The target was the bacterial RNA polymerase subunit sigma-24.

Target sequence: MLGDGDFRSLSEEELVEKAKEIPHAFGYLYEIYIDKIYNFIFYRTFDRDVSEDLTHTVFEKVLTNIKSYQKGTSSFAAWIFRIARNQLIDYYRKKKSLPLSEEMESKLFSEDDLLAQLVKGEKQEKVFMAVSNLSKDQREVINLRYKEDLSNKEIAQIIGRSEGAVKAILHRAVENLRRRLNHEES

Starting minibinder: MSLEELYRDLAKADDSPAFKRHEREAYEEYMEKKRRRGEGDSEDDLEDDMIDLIIKLVIFEFYL

This is the structural model for those sequences.
């Protein structure tokens, strides 16, 4: 009986429960997450075909396993991002390709890419370079916290660390940015 | 330059309507947190709030 407009009034928890039984509710849930999951994957592969394939696999796994998802063990956001992260780990394990993101980071921060981004100004260049020096864990936590708007608890559930560890990683990342952005450099 | 000076420069670097809405919302959120902080809050908490604001502007423009 619910139309698309009715799904907009549901909390995410309510929508997930409806999506277990109602295909149109699952479609709405898919629309909420598709761009988030794709971007999460793409900025760790830098390959559109791979990212589309992994994203589709994530949603196939969500569809087949959503009935077994239990609220109260983790948020749905933490649950789906954990699935996405596991697909990335599996992809790199099977490929035995660029296992470190060093080559990916090089492509992201190549001279051509950097110059294109620097069109916006010198202050943005300084911030961009400071961010580029963060560790992989620091970048992952910052992306999940600020791009995906996930809580430290949700991030902990996604990356398999304690909430305290996530807080420490984030605090270290913020401290590193502060040091590199401050003109006094101590 | 101070972090506040950096923020002001970043906030002025993009004139697009989407960015200006984002910056306004992020700044209002920052000011609400600052208003709720009482005397005795650590300087790390205040600096973390400013860094959070700067990160929100940066991540609007770039992917990490």
């Amino acid at each position: 009986m619910l139309g698309d407009g009715d799904f907009r009034s549901l909390s995410e928890e309510e929508l997930v429960e409806k999506a277990k039984e109602i295909p149109h509710a699952f479609g709405y849930l898919y629309e909420i997450y598709i761009d988030k999951i794709y971007n999460f994957i793409f900025y760790r592969t830098f390959d559109r075909d791979v990212s589309e394939d992994l994203t589709h696999t994530v949603f196939e796994k969500v569809l087949t396993n959503i009935k077994s998802y239990q609220k109260g063990t983790s948020s749905f956001a933490a649950w789906i991002f954990r699935i996405a992260r596991n697909q990335l780990i599996d992809y790199y394990r099977k490929k035995k390709s660029l296992p470190l993101s060093e080559e990916m980071e090089s492509k992201l921060f190549s001279e051509d890419d950097l110059l294109a981004q620097l069109v916006k100004g010198e202050k943005q260049e300084k911030v961009f370079m400071a961010v580029s020096n963060l560790s992989k864990d620091q970048r992952e936590v910052i992306n999940l916290r600020y791009k995906e708007d996930l809580s430290n608890k949700e991030i902990a559930q996604i990356i398999g660390r304690s909430e305290g560890a996530v807080k420490a990683i984030l605090h270290r990342a913020v401290e590193n940015l502060r040091r590199r952005l401050n003109h006094e450099e101590s | 330059m101070s972090l506040e000076e950096l923020y002001r420069d970043l906030a002025k670097a993009d004139d697009s309507p989407a960015f200006k809405r984002h910056e306004r919302e992020a700044y209002e959120e920052y000011m609400e947190k600052k208003r709720r902080r009482g005397e005795g809050d650590s300087e790390d908490d205040l600096e973390d709030d400013m860094i959070d604001l700067i990160i929100k502007l940066v991540i609007f423009e770039f992917y990490l």

All structures and binding outcomes here were computed, not measured.

## Round 1: Positions 9 and 14

The binder took two swaps: aspartate 9 to tyrosine in helix 1, and aspartate 14 to asparagine in the following loop. Neither aspartate had a steady partner on the target. The pair was flagged as a predicted affinity gain and was adopted as the parent sequence.

The pose shifted. Tyr9 lay against the target's Lys123, Val127, Leu181 and Glu185, Asn14 hydrogen-bonded to target Gln124, and binder Met1 joined the interface. Both new side chains plausibly helped, but their shares could not be separated.

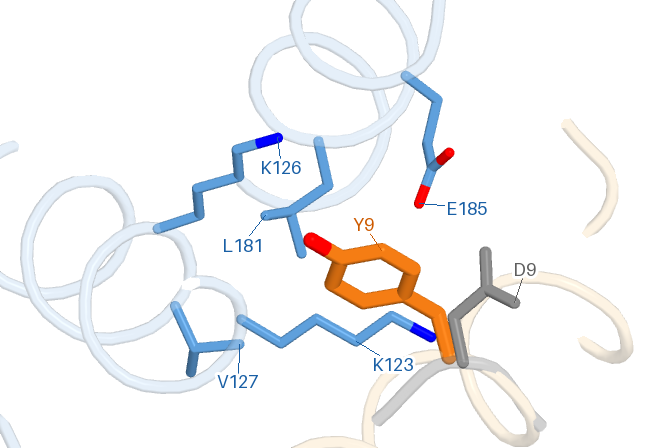
Aspartate 9 (gray, overlaid on the new pose) to tyrosine (orange), with target residues including Lys123, Val127 and Leu181 in blue. In every panel, a dashed line is a polar contact in that particular model; the text follows the consensus of the predictions, so the two can differ.

## Round 2: Position 12

Lysine 12 to serine replaced a helix 1 residue that only grazed target Lys123. The computed binding call was a gain, and the swap was kept. Ser12 hydrogen-bonded to Lys123, so a like-charge neighbor had probably given way to a useful partner.

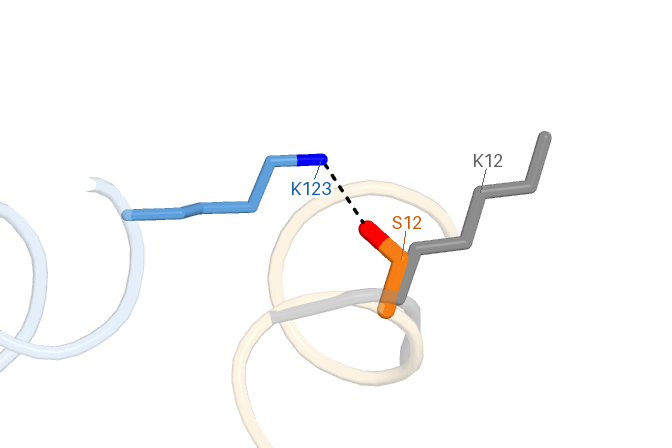
Lysine 12 to serine, beside target Lys123.

## Round 3: Position 63

Tyrosine 63 to isoleucine, at the end of helix 3, removed a ring that rested on target Tyr43. The bottom line was improved predicted binding, and the swap was carried forward. Ile63 still touched Tyr43 and also reached target Gln117, with packing and a backbone hydrogen bond that may explain the gain.

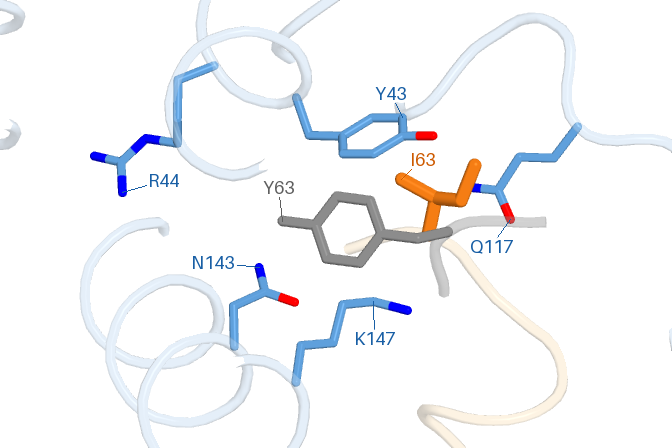
Tyrosine 63 to isoleucine, with target Tyr43, Gln117 and Lys147.

## Round 4: Positions 55, 61, 62 and 63

Helix 3 took isoleucine 55 to leucine, glutamate 61 to leucine, phenylalanine 62 to valine and isoleucine 63 back to tyrosine. On the target, Ile55 had sat among Ile142, Tyr146, Leu170 and Val174, and Glu61 had hydrogen-bonded to Gln124. Phe62 had covered Gln117, Val127, Phe128 and Val131, while Ile63 met Tyr43 and Gln117. The prediction flagged an affinity gain, and this variant became the parent sequence.

Leu55 filled the same pocket, and Val62 kept target Phe128 and Val131. Leu61 leaned on target Gln124 and Val127, with a backbone hydrogen bond to the former. Tyr63 now lay against target Tyr43, Asn143 and Lys147, hydrogen-bonding to Asn143. A better nonpolar fit seemed likely, though no single swap could take the credit.

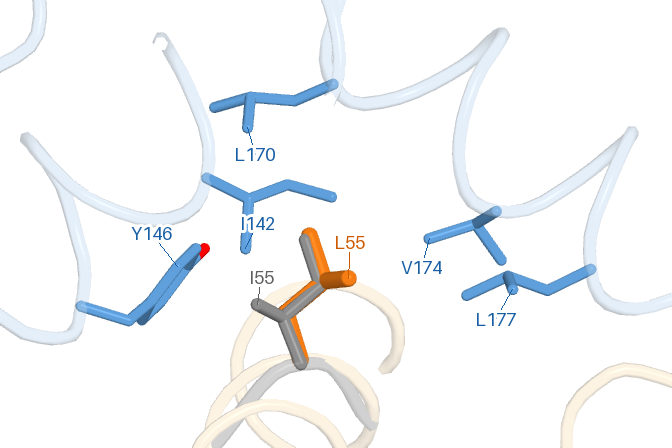
Isoleucine 55 to leucine, among target Ile142, Tyr146, Leu170 and Val174.

## Round 5: Position 13

Alanine 13 to tryptophan enlarged a helix 1 residue that touched target Lys123. The modelled binding call was a loss, so alanine stayed. Trp13 reached target Leu118, Gln124 and Val127, but binder Asn14 and Leu61 let go of Gln124. The large ring apparently displaced better interactions than it made.

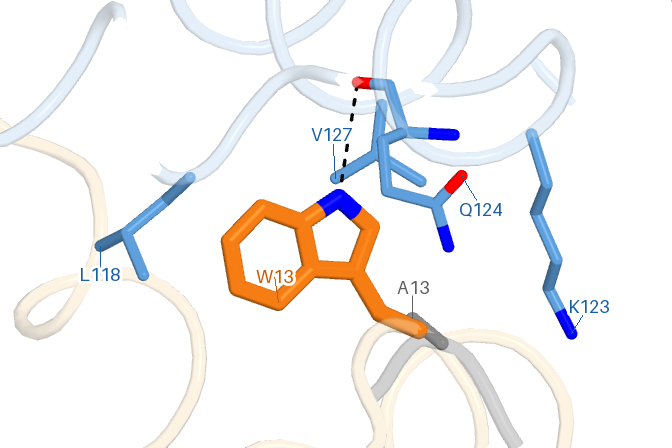
Alanine 13 to tryptophan, with target Leu118, Lys123, Gln124 and Val127.

## Round 6: Positions 9 and 40

Tyrosine 9 to phenylalanine came with glycine 40 to aspartate. Tyr9 had rested on target Lys123 and Leu181, while Gly40, in a loop, had no lasting contact. The bottom line was essentially unaffected predicted binding, and the parent sequence stood.

Phe9 kept those partners and added target Lys126 and Val127, while Asp40 stayed off the interface. This suggested that the hydroxyl at position 9 was dispensable.

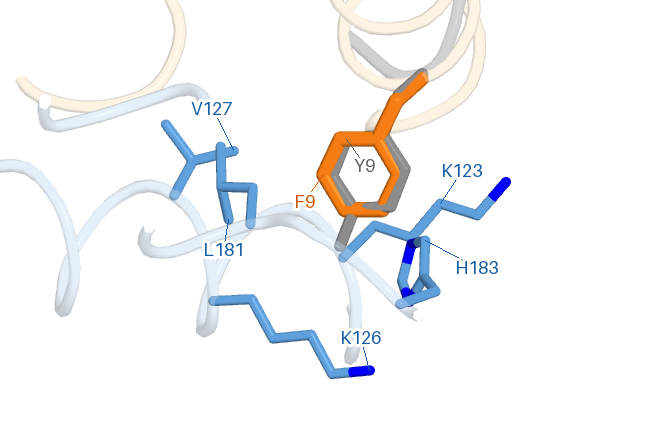
Tyrosine 9 to phenylalanine, with target Lys123, Lys126, Val127 and Leu181.

## Round 7: Position 58

Valine 58 to asparagine changed a helix 3 residue seated on target Leu177. It was flagged as a large predicted affinity loss and dropped. Asn58 only brushed target Val127, Val131 and Leu177, and binder Leu61 and Tyr63 lost their hydrogen bonds to the target. An amide on this greasy patch probably had to shed water without finding a polar partner.

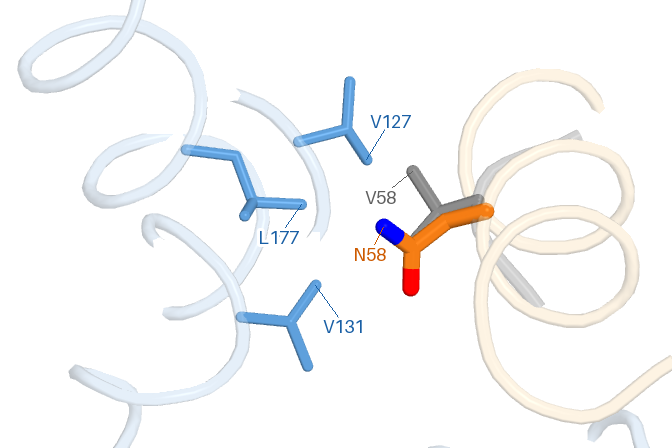
Valine 58 to asparagine, with target Val127, Val131 and Leu177.

## Round 8: Position 55

Leucine 55 to arginine altered the helix 3 residue enclosed by target Ile142, Tyr146, Leu170 and Val174. The computed call was a large loss of binding, and leucine stayed. The variant could not be placed reliably, leaving no contacts to read. Presumably the hydrophobic pocket could not accommodate a long, charged side chain.

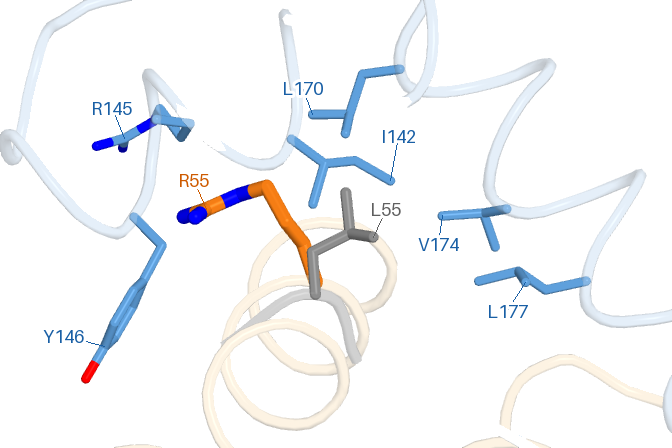
Leucine 55 to arginine, with target Ile142, Tyr146, Leu170 and Val174.

## Round 9: Positions 52 and 63

Aspartate 52 to threonine and tyrosine 63 to asparagine both fell in helix 3. Asp52 had formed a salt bridge with target Arg145 and a hydrogen bond with Tyr146, while Tyr63 had spanned target Tyr43, Asn143 and Lys147. The bottom line was poorer predicted binding, and neither swap was kept.

Thr52 held the hydrogen bond but lacked the charge for the salt bridge, and the short Asn63 scarcely reached Tyr43 and Lys147. Either change could have caused the decline.

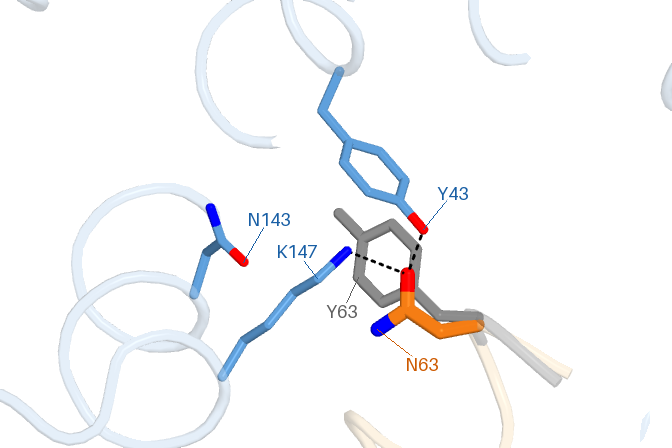
Tyrosine 63 to asparagine, with target Tyr43, Asn143 and Lys147.

## Round 10: Positions 47, 48, 54 and 63

Helix 3 took glutamate 47 to tyrosine, aspartate 48 to asparagine, isoleucine 54 to valine and tyrosine 63 to tryptophan. Both acids had contacted target His171, with Asp48 also salt-bridged to Lys167. Ile54 had touched target Val174, and Tyr63 had its bond to Asn143. The prediction flagged an affinity loss, leaving the parent sequence in place.

Tyr47 and Asn48 kept His171, but the salt bridges to target Lys167 and Arg145 disappeared. Val54 fell out of steady contact, and Trp63 kept target Tyr43 and Lys147 but missed Asn143. The cost may have been spread over these losses.

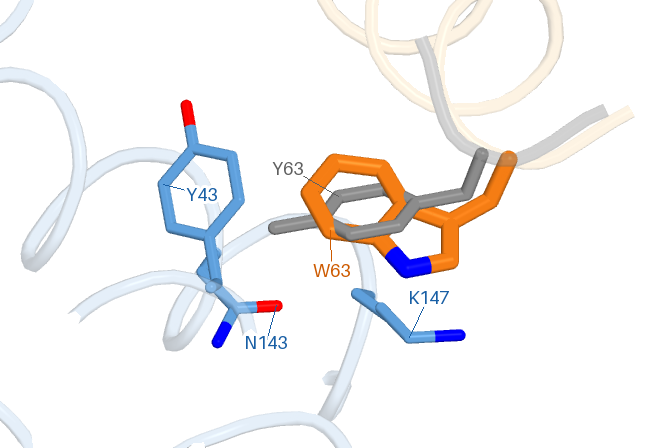
Tyrosine 63 to tryptophan, with target Tyr43, Asn143 and Lys147.

## Round 11: Positions 54 and 61

Isoleucine 54 to tyrosine accompanied leucine 61 to tyrosine in helix 3. Ile54 had met target Val174, and Leu61 target Gln124 and Val127. The modelled binding call was a large loss, and both were discarded.

The rings kept those neighbors, and Tyr61 added target Phe128 and Val131, yet binder Asn14 and Tyr63 lost their hydrogen bonds to the target. The added bulk may have disturbed how the binder sat.

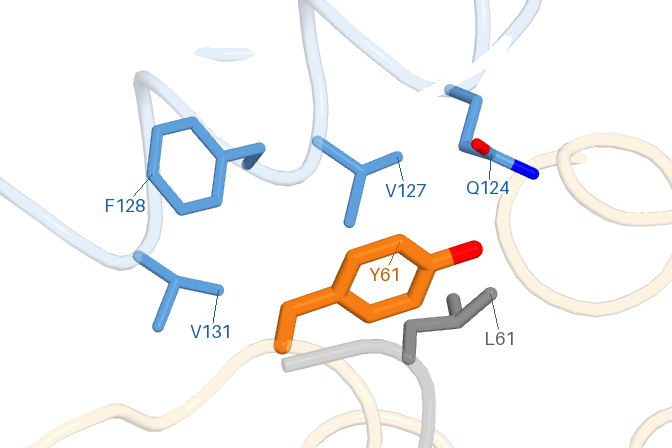
Leucine 61 to tyrosine, with target Gln124, Val127, Phe128 and Val131.

## Round 12: Position 10

Leucine 10 to glutamate changed a helix 1 residue lying on target Val127. The bottom line was far poorer predicted binding, so leucine remained. No trustworthy pose emerged, but a carboxylate would likely be costly to bury against valine.

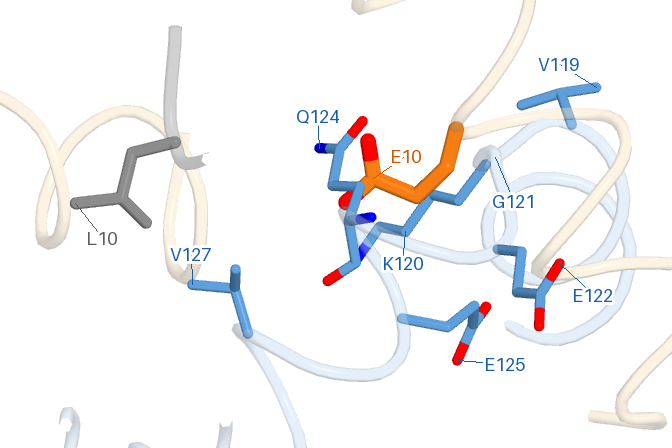
Leucine 10 to glutamate, overlaid on the parent pose near target Lys120, Gln124 and Val127.

## Round 13: Positions 6, 13, 55 and 62

Helix 1 took leucine 6 to glutamine and alanine 13 to aspartate, where the old residues touched target Arg178 and Lys123, respectively. Helix 3 took leucine 55 to phenylalanine in the hydrophobic pocket, and valine 62 to tyrosine against target Phe128 and Val131. The set was flagged as a large predicted affinity loss and rejected.

Gln6 and Tyr62 kept their partners, while Asp13 hardly met Lys123. Phe55 traded target Leu170 for Ala173 and Leu177, and binder Leu10, Asn14 and Lys56 lost contacts. Crowding by the rings was one possibility, but no swap was isolated.

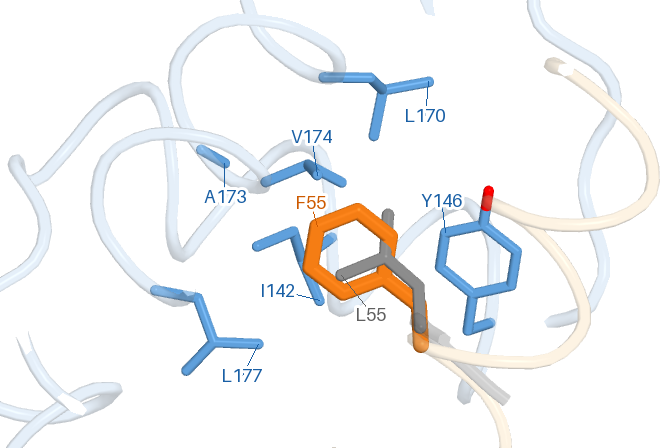
Leucine 55 to phenylalanine, with target Ile142, Tyr146, Leu170, Ala173 and Leu177.

## Round 14: Positions 9, 14, 51 and 63

The swaps were tyrosine 9 to glutamine, asparagine 14 to tyrosine, isoleucine 51 to tyrosine and tyrosine 63 to histidine. On the target, Tyr9 had covered Lys123 and Leu181, and Ile51, in helix 3, His171 and Val174. Asn14 and Tyr63 had hydrogen-bonded to target Gln124 and Asn143, respectively. The computed binding call was a loss, and the parent sequence stood.

Gln9 made only glancing contact, Tyr14 touched Gln124 without the hydrogen bond, and His63 retained only target Tyr43. Tyr51 kept the same neighbors. Thinner packing and lost hydrogen bonds probably both contributed.

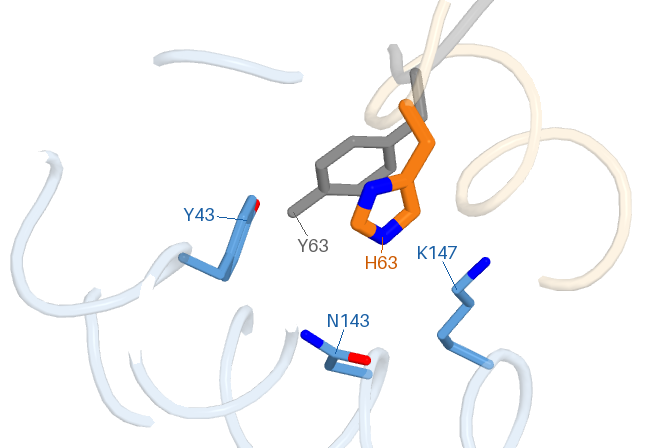
Tyrosine 63 to histidine, with target Tyr43, Asn143 and Lys147.

## Round 15: Positions 1, 3, 10 and 64

The chain ends took methionine 1 to tryptophan and leucine 64 to glutamine, while helix 1 took leucine 3 to arginine and leucine 10 to lysine. Met1 had lain on target Arg178, Leu181 and Asn182, and Leu10 on target Val127. Leu3 had skimmed target Val174 and Arg178, and Leu64 had no steady partner. The bottom line was far poorer predicted binding, and nothing was kept.

The pose was too uncertain to interpret. A charge at position 10 was a suspect, given round 12, but the other swaps could not be cleared.

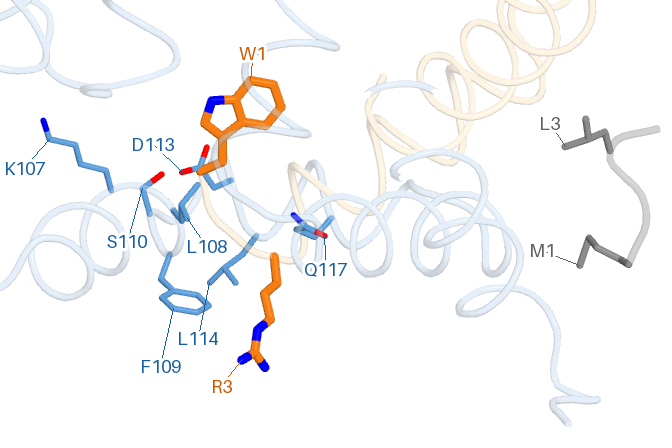
Methionine 1 to tryptophan and leucine 3 to arginine, overlaid on the parent pose with target Leu108, Phe109, Asp113 and Leu114.

## What the target wants

The best design came from round 4 and was predicted to bind far better than the start. It carried the new residues Tyr9, Ser12, Asn14, Leu55, Leu61 and Val62, with Tyr63 restored.

Final sequence: MSLEELYRYLASANDSPAFKRHEREAYEEYMEKKRRRGEGDSEDDLEDDMIDLILKLVIFLVYL

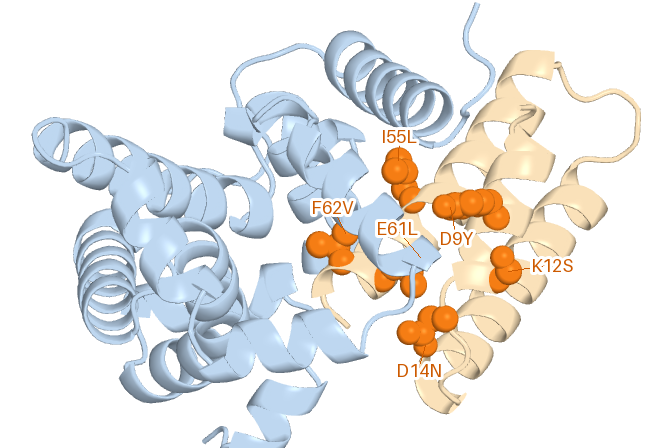
The final complex, with the target pale blue, the binder pale orange and side chains that differ from the start as orange spheres.

The predictions favored medium-sized aliphatic side chains at the center of the interface: binder Leu10 on target Val127, Leu55 in the pocket by target Ile142 and Tyr146, and Val58 on target Leu177. A lone charged or polar swap at each was very costly. Combinations putting aromatic rings at positions 54 and 61, or 55 and 62, also fared much worse.

Around that center, the predictions favored a ring at binder position 9, a small residue at 13, and short polar side chains at 12 and 14 to meet target Lys123 and Gln124. They also supported keeping binder Asp48 and Asp52 opposite target Lys167 and Arg145, although those acids changed only alongside other swaps.

Position 63 was less clear-cut. Isoleucine beat tyrosine as a lone swap, yet the best design used tyrosine to hydrogen-bond with target Asn143, and later combinations replacing it all fell behind. Overall, the predictions argued against burying charge, and against adding bulk at the expense of existing hydrogen bonds.